Side-chain changes in an antibody Fv against a cysteine-rich KTR domain-containing protein

The starting design is an antibody Fv modelled against a cysteine-rich KTR domain-containing protein from Eubacteriales, possibly a single domain of it. All three heavy-chain CDR loops meet the target, largely at its loops, and the light chain sits alongside.

Target: MQRAAKPAKLAVKNGWIICPVCKQRTHQHVGPNVEAKGLELWCHRCKTVHVVNIVGGQCFLVSPCR

Starting design: VH: QVQLVQSGAEVKKPGSSVKVSCKASGGNFERSLTSWVRQAPGQGLEWMGWILPILGRTNYAQKFQGRVIITADESSNTAYMELNSLKSEDTAVYYCAKEELDDDDDDDDPPVDGLDIWGQGTMVTVSS VL: DIVLTQTPLSLPVSLGDQASISCRSSQSLLDSYGNTFLHWYLQKPGQSPKLLIYKYSNRASGVPDRFSGSGSGTDFTLKISRVEAEDLGVYFCSQDGNTGDVTFGAGTKLELK

Structure prediction before any mutation:
Amino acid sequence: MQRAAKPAKLAVKNGWIICPVCKQRTHQHVGPNVEAKGLELWCHRCKTVHVVNIVGGQCFLVSPCR
Amino acid sequence: QVQLVQSGAEVKKPGSSVKVSCKASGGNFERSLTSWVRQAPGQGLEWMGWILPILGRTNYAQKFQGRVIITADESSNTAYMELNSLKSEDTAVYYCAKEELDDDDDDDDPPVDGLDIWGQGTMVTVSS
Amino acid sequence: DIVLTQTPLSLPVSLGDQASISCRSSQSLLDSYGNTFLHWYLQKPGQSPKLLIYKYSNRASGVPDRFSGSGSGTDFTLKISRVEAEDLGVYFCSQDGNTGDVTFGAGTKLELK
């Protein structure tokens, strides 16, 4: 069992979460008051799924893309 | 501007195979999907599949599962679609298409989506 | 499997007419993230398809404002306020939603009377 690492922070550009695979804006917008735990973020552009936590306008990757 | 240039027209016999190429000029080839769509004469558009090169991931329409192989060569920014066991019904124009990169840094509009870059098409004729 | 049904399949018009094309989906296209990935393409004679409208209502770059898209759930409409000669061709709706599969409607041919 590995020591818990700090969750990877996904880029957010003008409120749009950036897919860590294709590096393009996803179709998921986050405002400063949006909160989510274990949200399955779908990148429609590259057809990948990322499990994320959203807090304070920031997005953190929970698990590797599927 | 990303452009897609496809290989030339082909005439094939039933039972043979065809491999159509699609070279991208620019863009982020490895991190974006390349899709294949065909159109029989006088008919509509029919999706065949796509490839995401960076993950080596493909998705094929069920109709073509087992007959189609989509590959990519990242060094040449070229995608390939191979269709095996050709039948006369496979006579069609074959297109590659992809989504242009979203470079708008300060736009409040939703991200652009959909296939906005298309190759010129490759006519494949299957006849005895 | 999502099926897109376009009506009409042929739409004869005179230049300057208003035109309306329908696309109905066999399943709702509203995904769990609040997005609807329903797109419209125009294929002019002898040309590759061209993206016209993305996400049911957003005009692609360079598309004139006489084109508008609307709809929700399963029912979608493309309207042309005043048809011009350059608008003639075949219009396809398309979805590329949650499964990663892509489907197209059968097309609507916009043609002169």

All structures and outcomes here are computed, so statements about binding describe predicted interfaces that no experiment has checked. Numbering is sequential along each chain. Antibody residues are marked heavy or light, and unmarked residues are the target's.

At the start, heavy L33, W50, L52 and L55 cover a patch including V21, C46 and K47. The acidic CDR-H3 forms salt bridges with K13, R25 and R45, while the light chain contacts H27, W42, H44 and K47, among others. Each variant is made from the current lead, the best design so far, and compared with it.

1. Q: What does heavy D113Y, in CDR-H3, do? A: It is predicted to stabilize the complex greatly, and the variant becomes the current lead. The aspartate lies against H27 and hydrogen-bonds to H44. Tyrosine instead hydrogen-bonds to H27 and rests against both H27 and R45, so a large ring with a polar tip seems to suit this histidine and arginine pair. Light Y33 gains contact with H27 and Q28, and light N35 with H27, although CDR-H3 gives up bonds to R25 and a contact with W16.

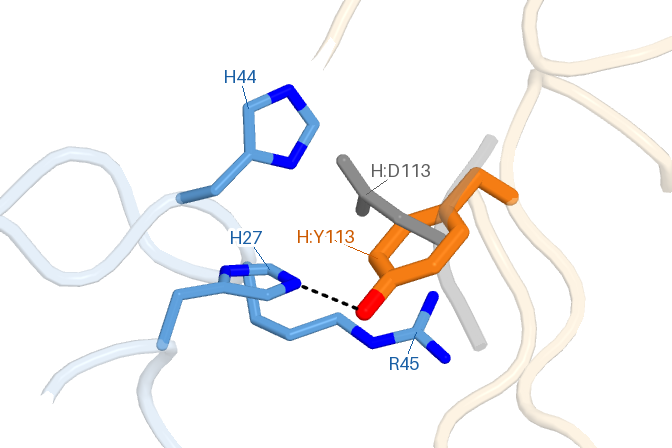
Heavy D113Y beside H27, H44 and R45, with the old side chain gray, the new one orange and target residues blue. Here and below, any dashes link polar atoms that lie close in one sampled model; the text goes by what most predictions agree on, which may be fewer bonds.

2. Q: How does light D96S, in CDR-L3, fare? A: It scores far below the current lead and is dropped. The aspartate forms a salt bridge with K47, and its backbone hydrogen-bonds to H44 and K47. The variant cannot be placed reliably on the target. Serine retains the backbone groups but has no charge, which points to the salt bridge as the important loss.

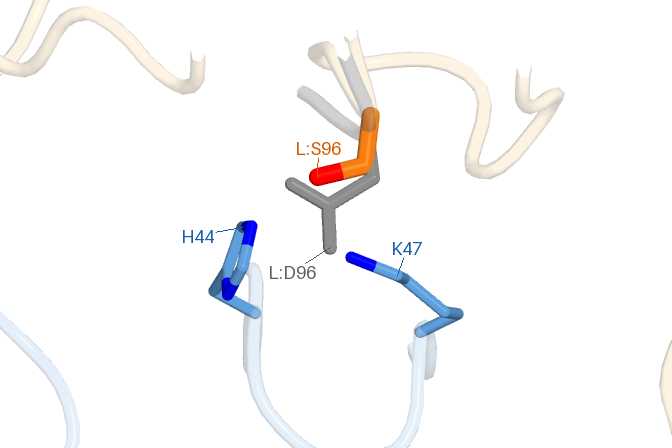
Light D96S overlaid on the earlier design's pose, near target H44 and K47.

3. Q: What follows from heavy R57Y/light Y33S? A: Predicted binding is sharply reduced, and neither change is kept. In the current lead, heavy R57 of CDR-H2 hydrogen-bonds to the K47 backbone, and light Y33 of CDR-L1 lies against H27 and Q28. No dependable arrangement emerges for the variant. Tyrosine may fail to reproduce arginine's bond, and serine offers far less surface than a ring, but this pair cannot separate the two effects.

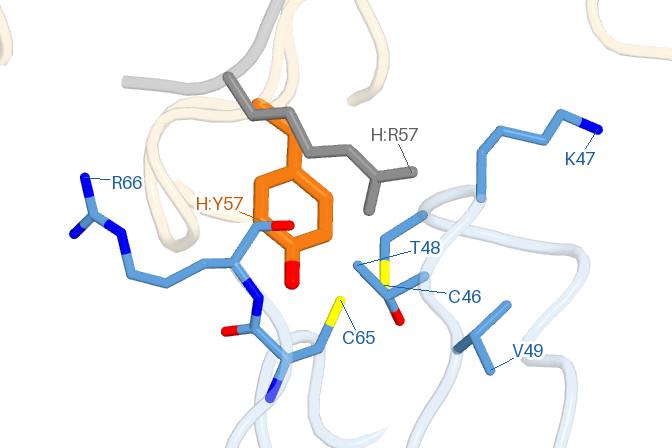
Heavy R57Y overlaid on the earlier design's pose, near target K47, T48 and R66.

4. Q: How does heavy L52M/D107L compare with the current lead? A: It is predicted to destabilize the complex severely and is set aside. Heavy L52 in CDR-H2 touches C46, and heavy D107 in CDR-H3 hydrogen-bonds to N14. A leucine side chain cannot make that bond, and flexible methionine may fit less snugly against the cysteine. The variant's placement is uncertain, and either change could be responsible.

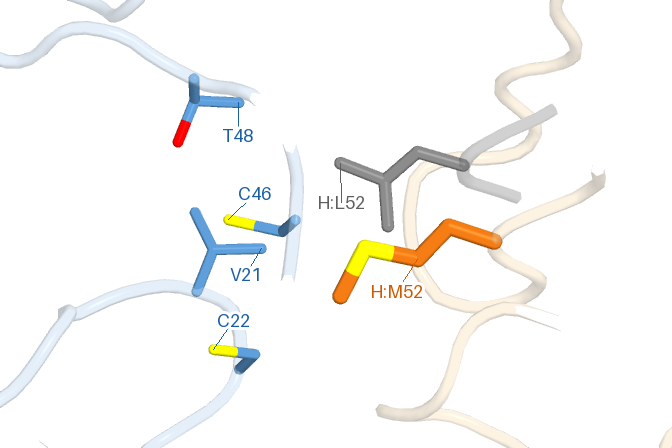
Heavy L52M among target V21, C22, C46 and T48.

5. Q: What is the effect of heavy L101S/light F37R? A: The pair scores far below the current lead, which stays. Heavy L101 in CDR-H3 contacts Q24, while light F37 in CDR-L1 sits against H27 and H44. The variant yields no trustworthy model of the complex. Serine plausibly sheds useful packing, and arginine brings positive charge toward an already basic surface, but neither is tested alone.

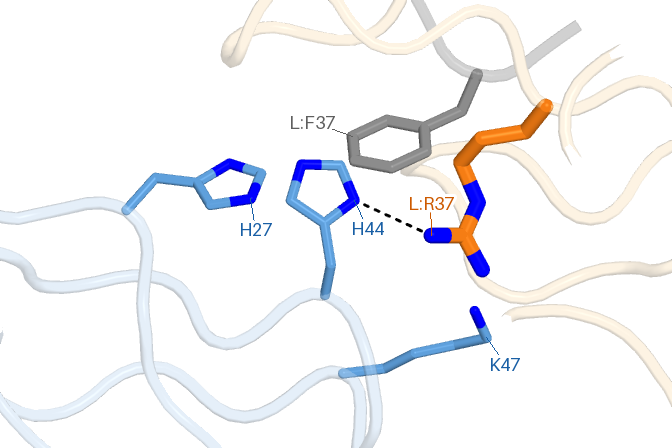
Light F37R beside target H27, H44 and K47.

6. Q: What happens with light G100I, in CDR-L3? A: Predicted binding is essentially unchanged, so the glycine stays. Glycine only grazes W42 and K47, whereas isoleucine settles against W42. There appears to be room for a side chain here, but this added hydrophobic contact brings no clear benefit.

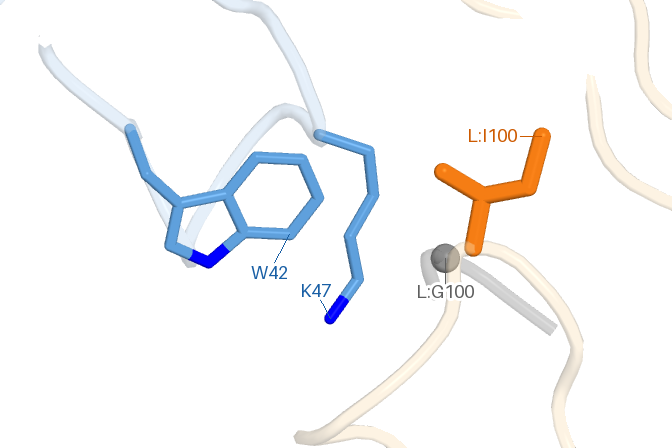
Light G100I next to target W42 and K47.

7. Q: How does heavy L33I, in CDR-H1, turn out? A: It scores about level with the current lead and is not carried forward. Both isomers lie against C46 and K47. The site seems to accept an aliphatic side chain of this size with either branching pattern.

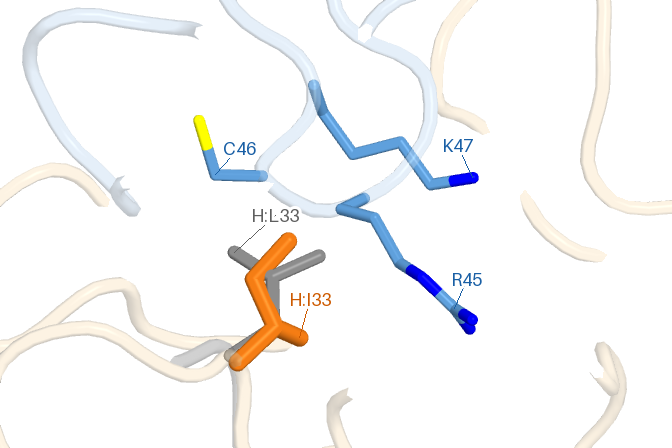
Heavy L33I beside target R45, C46 and K47.

8. Q: What comes of heavy E99D, in CDR-H3? A: Predicted binding is greatly reduced, and glutamate is retained. It rests against R45 and forms a salt bridge with it. Aspartate has the same charge but is one methylene shorter. With no reliable structure for the variant, the likely inference is that the carboxylate needs the extra reach to meet R45.

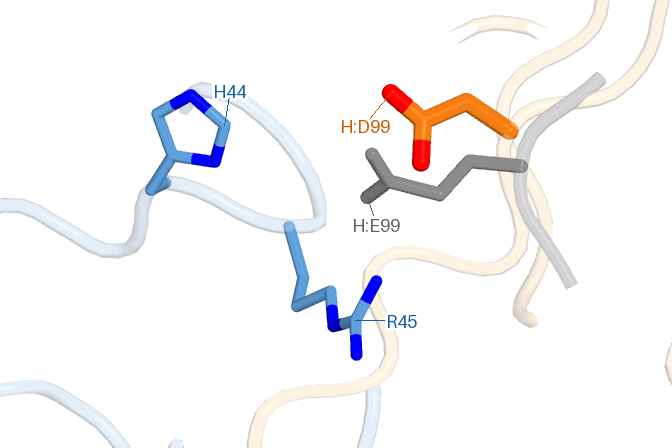
Heavy E99D overlaid on the earlier design's pose, near target H44 and R45.

9. Q: Where does heavy V112E, in CDR-H3, score? A: Far below the current lead, so it is discarded. Valine's contact is a hydrogen bond from its backbone to R45, which glutamate could in principle also make. The variant's position on the target is unresolved, and the contacts do not explain the result. A charged side chain might disturb the loop's shape.

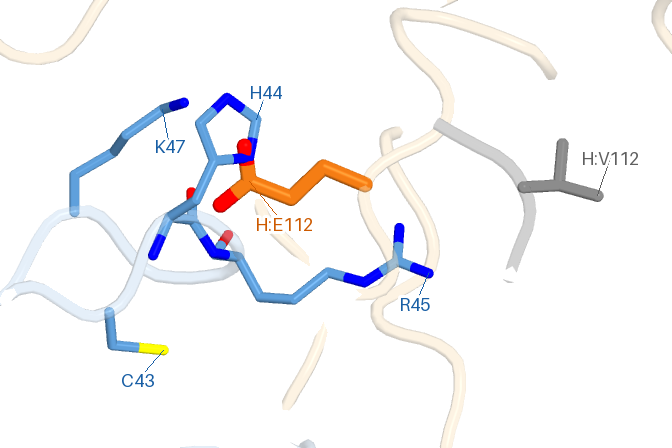
Heavy V112E overlaid on the earlier design's pose, near target H44, R45 and K47.

10. Q: What does heavy Y113L do? A: It is predicted to destabilize the complex strongly, and tyrosine stays. Leucine touches H27 and H44 but lacks tyrosine's hydrogen bond to H27 and its contact with R45. Heavy D102 also loses its salt bridge to R45. Since both aspartate and leucine fall well short, neither polarity nor hydrophobicity alone seems enough, and tyrosine offers both with greater reach.

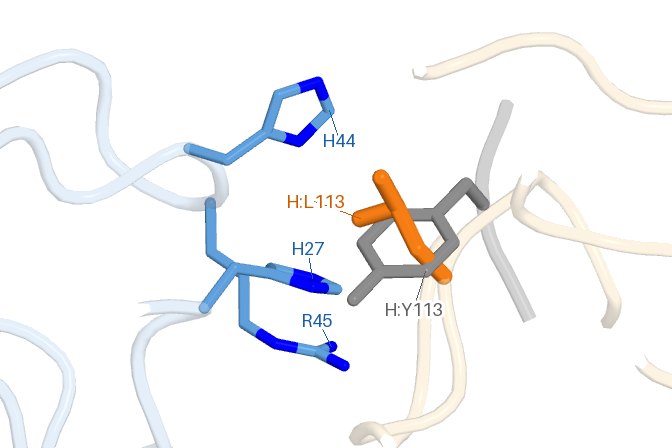
Heavy Y113L beside target H27, H44 and R45.

11. Q: How does heavy R31Y, in CDR-H1, fare? A: Predicted binding is much reduced, and the change is rejected. Arginine sits near the like charge of K23, yet it hydrogen-bonds to the V21 backbone and lies along C22 and K23. Tyrosine keeps only the C22 contact. The lost bond and packing apparently outweigh both any relief from repulsion and a new hydrogen bond between light N35 and H27.

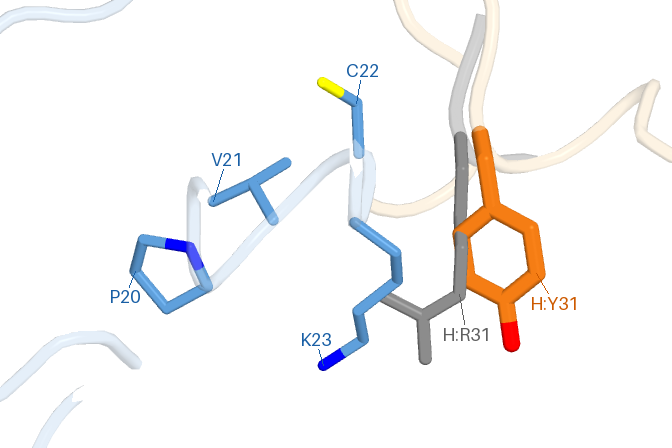
Heavy R31Y alongside target P20, V21, C22 and K23.

12. Q: What is the effect of light Y33N, in CDR-L1? A: The variant scores far below the current lead and is not kept. Tyrosine lies against H27 and Q28, and with asparagine no convincing bound arrangement is found. The smaller polar side chain probably cannot replace the ring's surface. That would also fit the serine in variant 3, though a second change clouds that case.

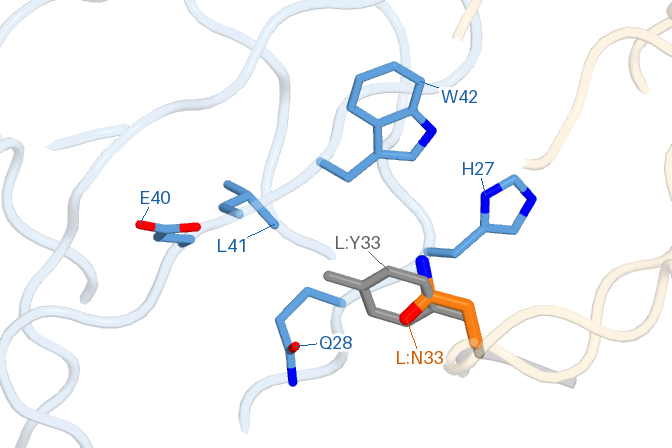
Light Y33N overlaid on the earlier design's pose, near target H27, Q28 and W42.

13. Q: What follows from heavy D105W/light V102I? A: Predicted binding is improved, and both changes enter the current lead. Heavy D105 in CDR-H3 has no persistent target contact in the preceding lead. Tryptophan spreads across K13, N14, W16 and R25, and its backbone hydrogen-bonds to K13. Heavy D103 gains hydrogen bonds to K13 and Q24, and heavy L101 gains contact with R45, while heavy D102 loses its R45 salt bridge. Light position 102 in CDR-L3 makes no lasting contact as either residue. Tryptophan, whose broad ring suits aromatic and long basic side chains, is the likelier contributor, but no variant isolates it.

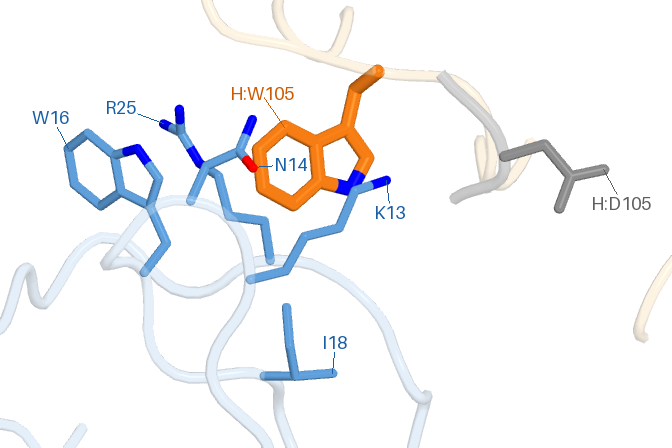
Heavy D105W near target K13, N14, W16 and R25, with the earlier antibody overlaid on the variant's pose.

14. Q: How does heavy R31Y/L33I compare with the current lead? A: It is predicted to destabilize the complex greatly, and both changes are dropped. Isoleucine preserves the contacts with C46 and K47, while tyrosine again loses the V21 bond and the K23 contact. Heavy R57 gains a hydrogen bond to T48, but the contacts just acquired by heavy L101 and D103 disappear. The single changes in variants 7 and 11 suggest that heavy R31Y is the main cause.

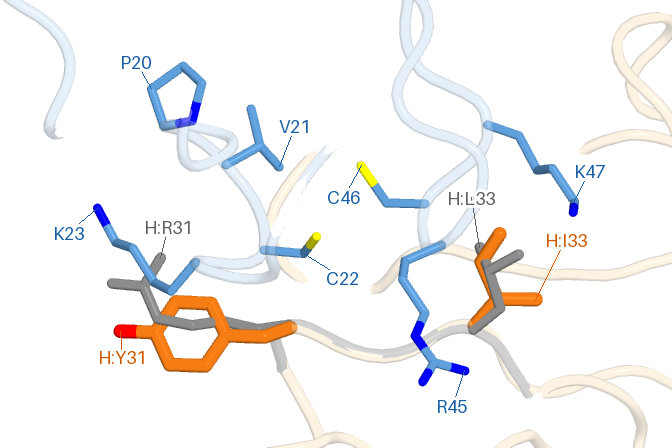
Heavy R31Y/L33I with target V21, C22, K23, C46 and K47.

15. Q: What happens with light G100R, in CDR-L3? A: It scores above the current lead and replaces it. Where glycine scarcely reaches W42 and K47, arginine lies against both and hydrogen-bonds to the backbones of K47 and R66. Heavy R57 loses its own bond to the K47 backbone. Because isoleucine's packing makes little difference here, the gain plausibly comes from arginine's length and hydrogen-bond donors, which can engage backbone carbonyls even on positively charged residues.

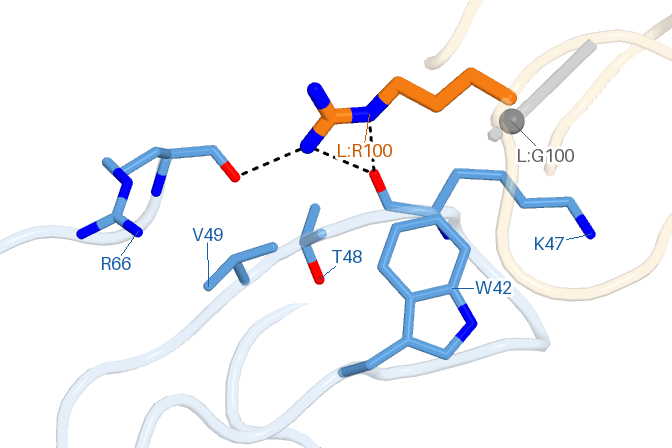
Light G100R beside target W42, K47 and R66.

The best design overall is variant 15, which carries heavy D105W/D113Y and light G100R/V102I. It scores far above the starting design, and its interface is modelled with confidence.

Final design: VH: QVQLVQSGAEVKKPGSSVKVSCKASGGNFERSLTSWVRQAPGQGLEWMGWILPILGRTNYAQKFQGRVIITADESSNTAYMELNSLKSEDTAVYYCAKEELDDDWDDDDPPVYGLDIWGQGTMVTVSS VL: DIVLTQTPLSLPVSLGDQASISCRSSQSLLDSYGNTFLHWYLQKPGQSPKLLIYKYSNRASGVPDRFSGSGSGTDFTLKISRVEAEDLGVYFCSQDGNTRDITFGAGTKLELK

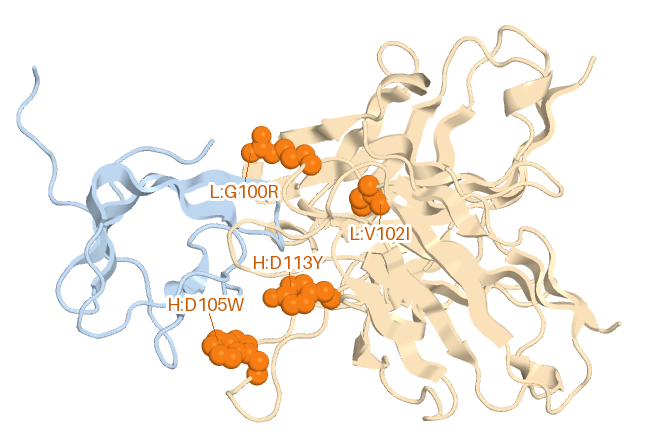
The whole final complex, with the target pale blue, the antibody pale orange and side chains that differ from the start as orange spheres.

Against this target, the predictions favor aromatic side chains around H27: tyrosine at heavy 113 and light 33 and, less certainly, phenylalanine at light 37. They favor well-placed acids, with glutamate at heavy 99 reaching R45 and aspartate at light 96 meeting K47. Arginines at heavy 31 and light 100 suit the target's exposed backbone. Tryptophan at heavy 105 probably helps by covering the patch around W16, and heavy 33 accepts leucine or isoleucine.

The predictions argue against shortening the acid at heavy 99, neutralizing light 96, swapping those two tyrosines for smaller residues, or putting glutamate at heavy 112. Changes at heavy 52, 57, 101 and 107 fare badly only as tested in pairs, so their individual needs remain open. Charge alone is a poor guide on this basic surface, where the models favor keeping an arginine that bonds to the backbone even with a lysine close by.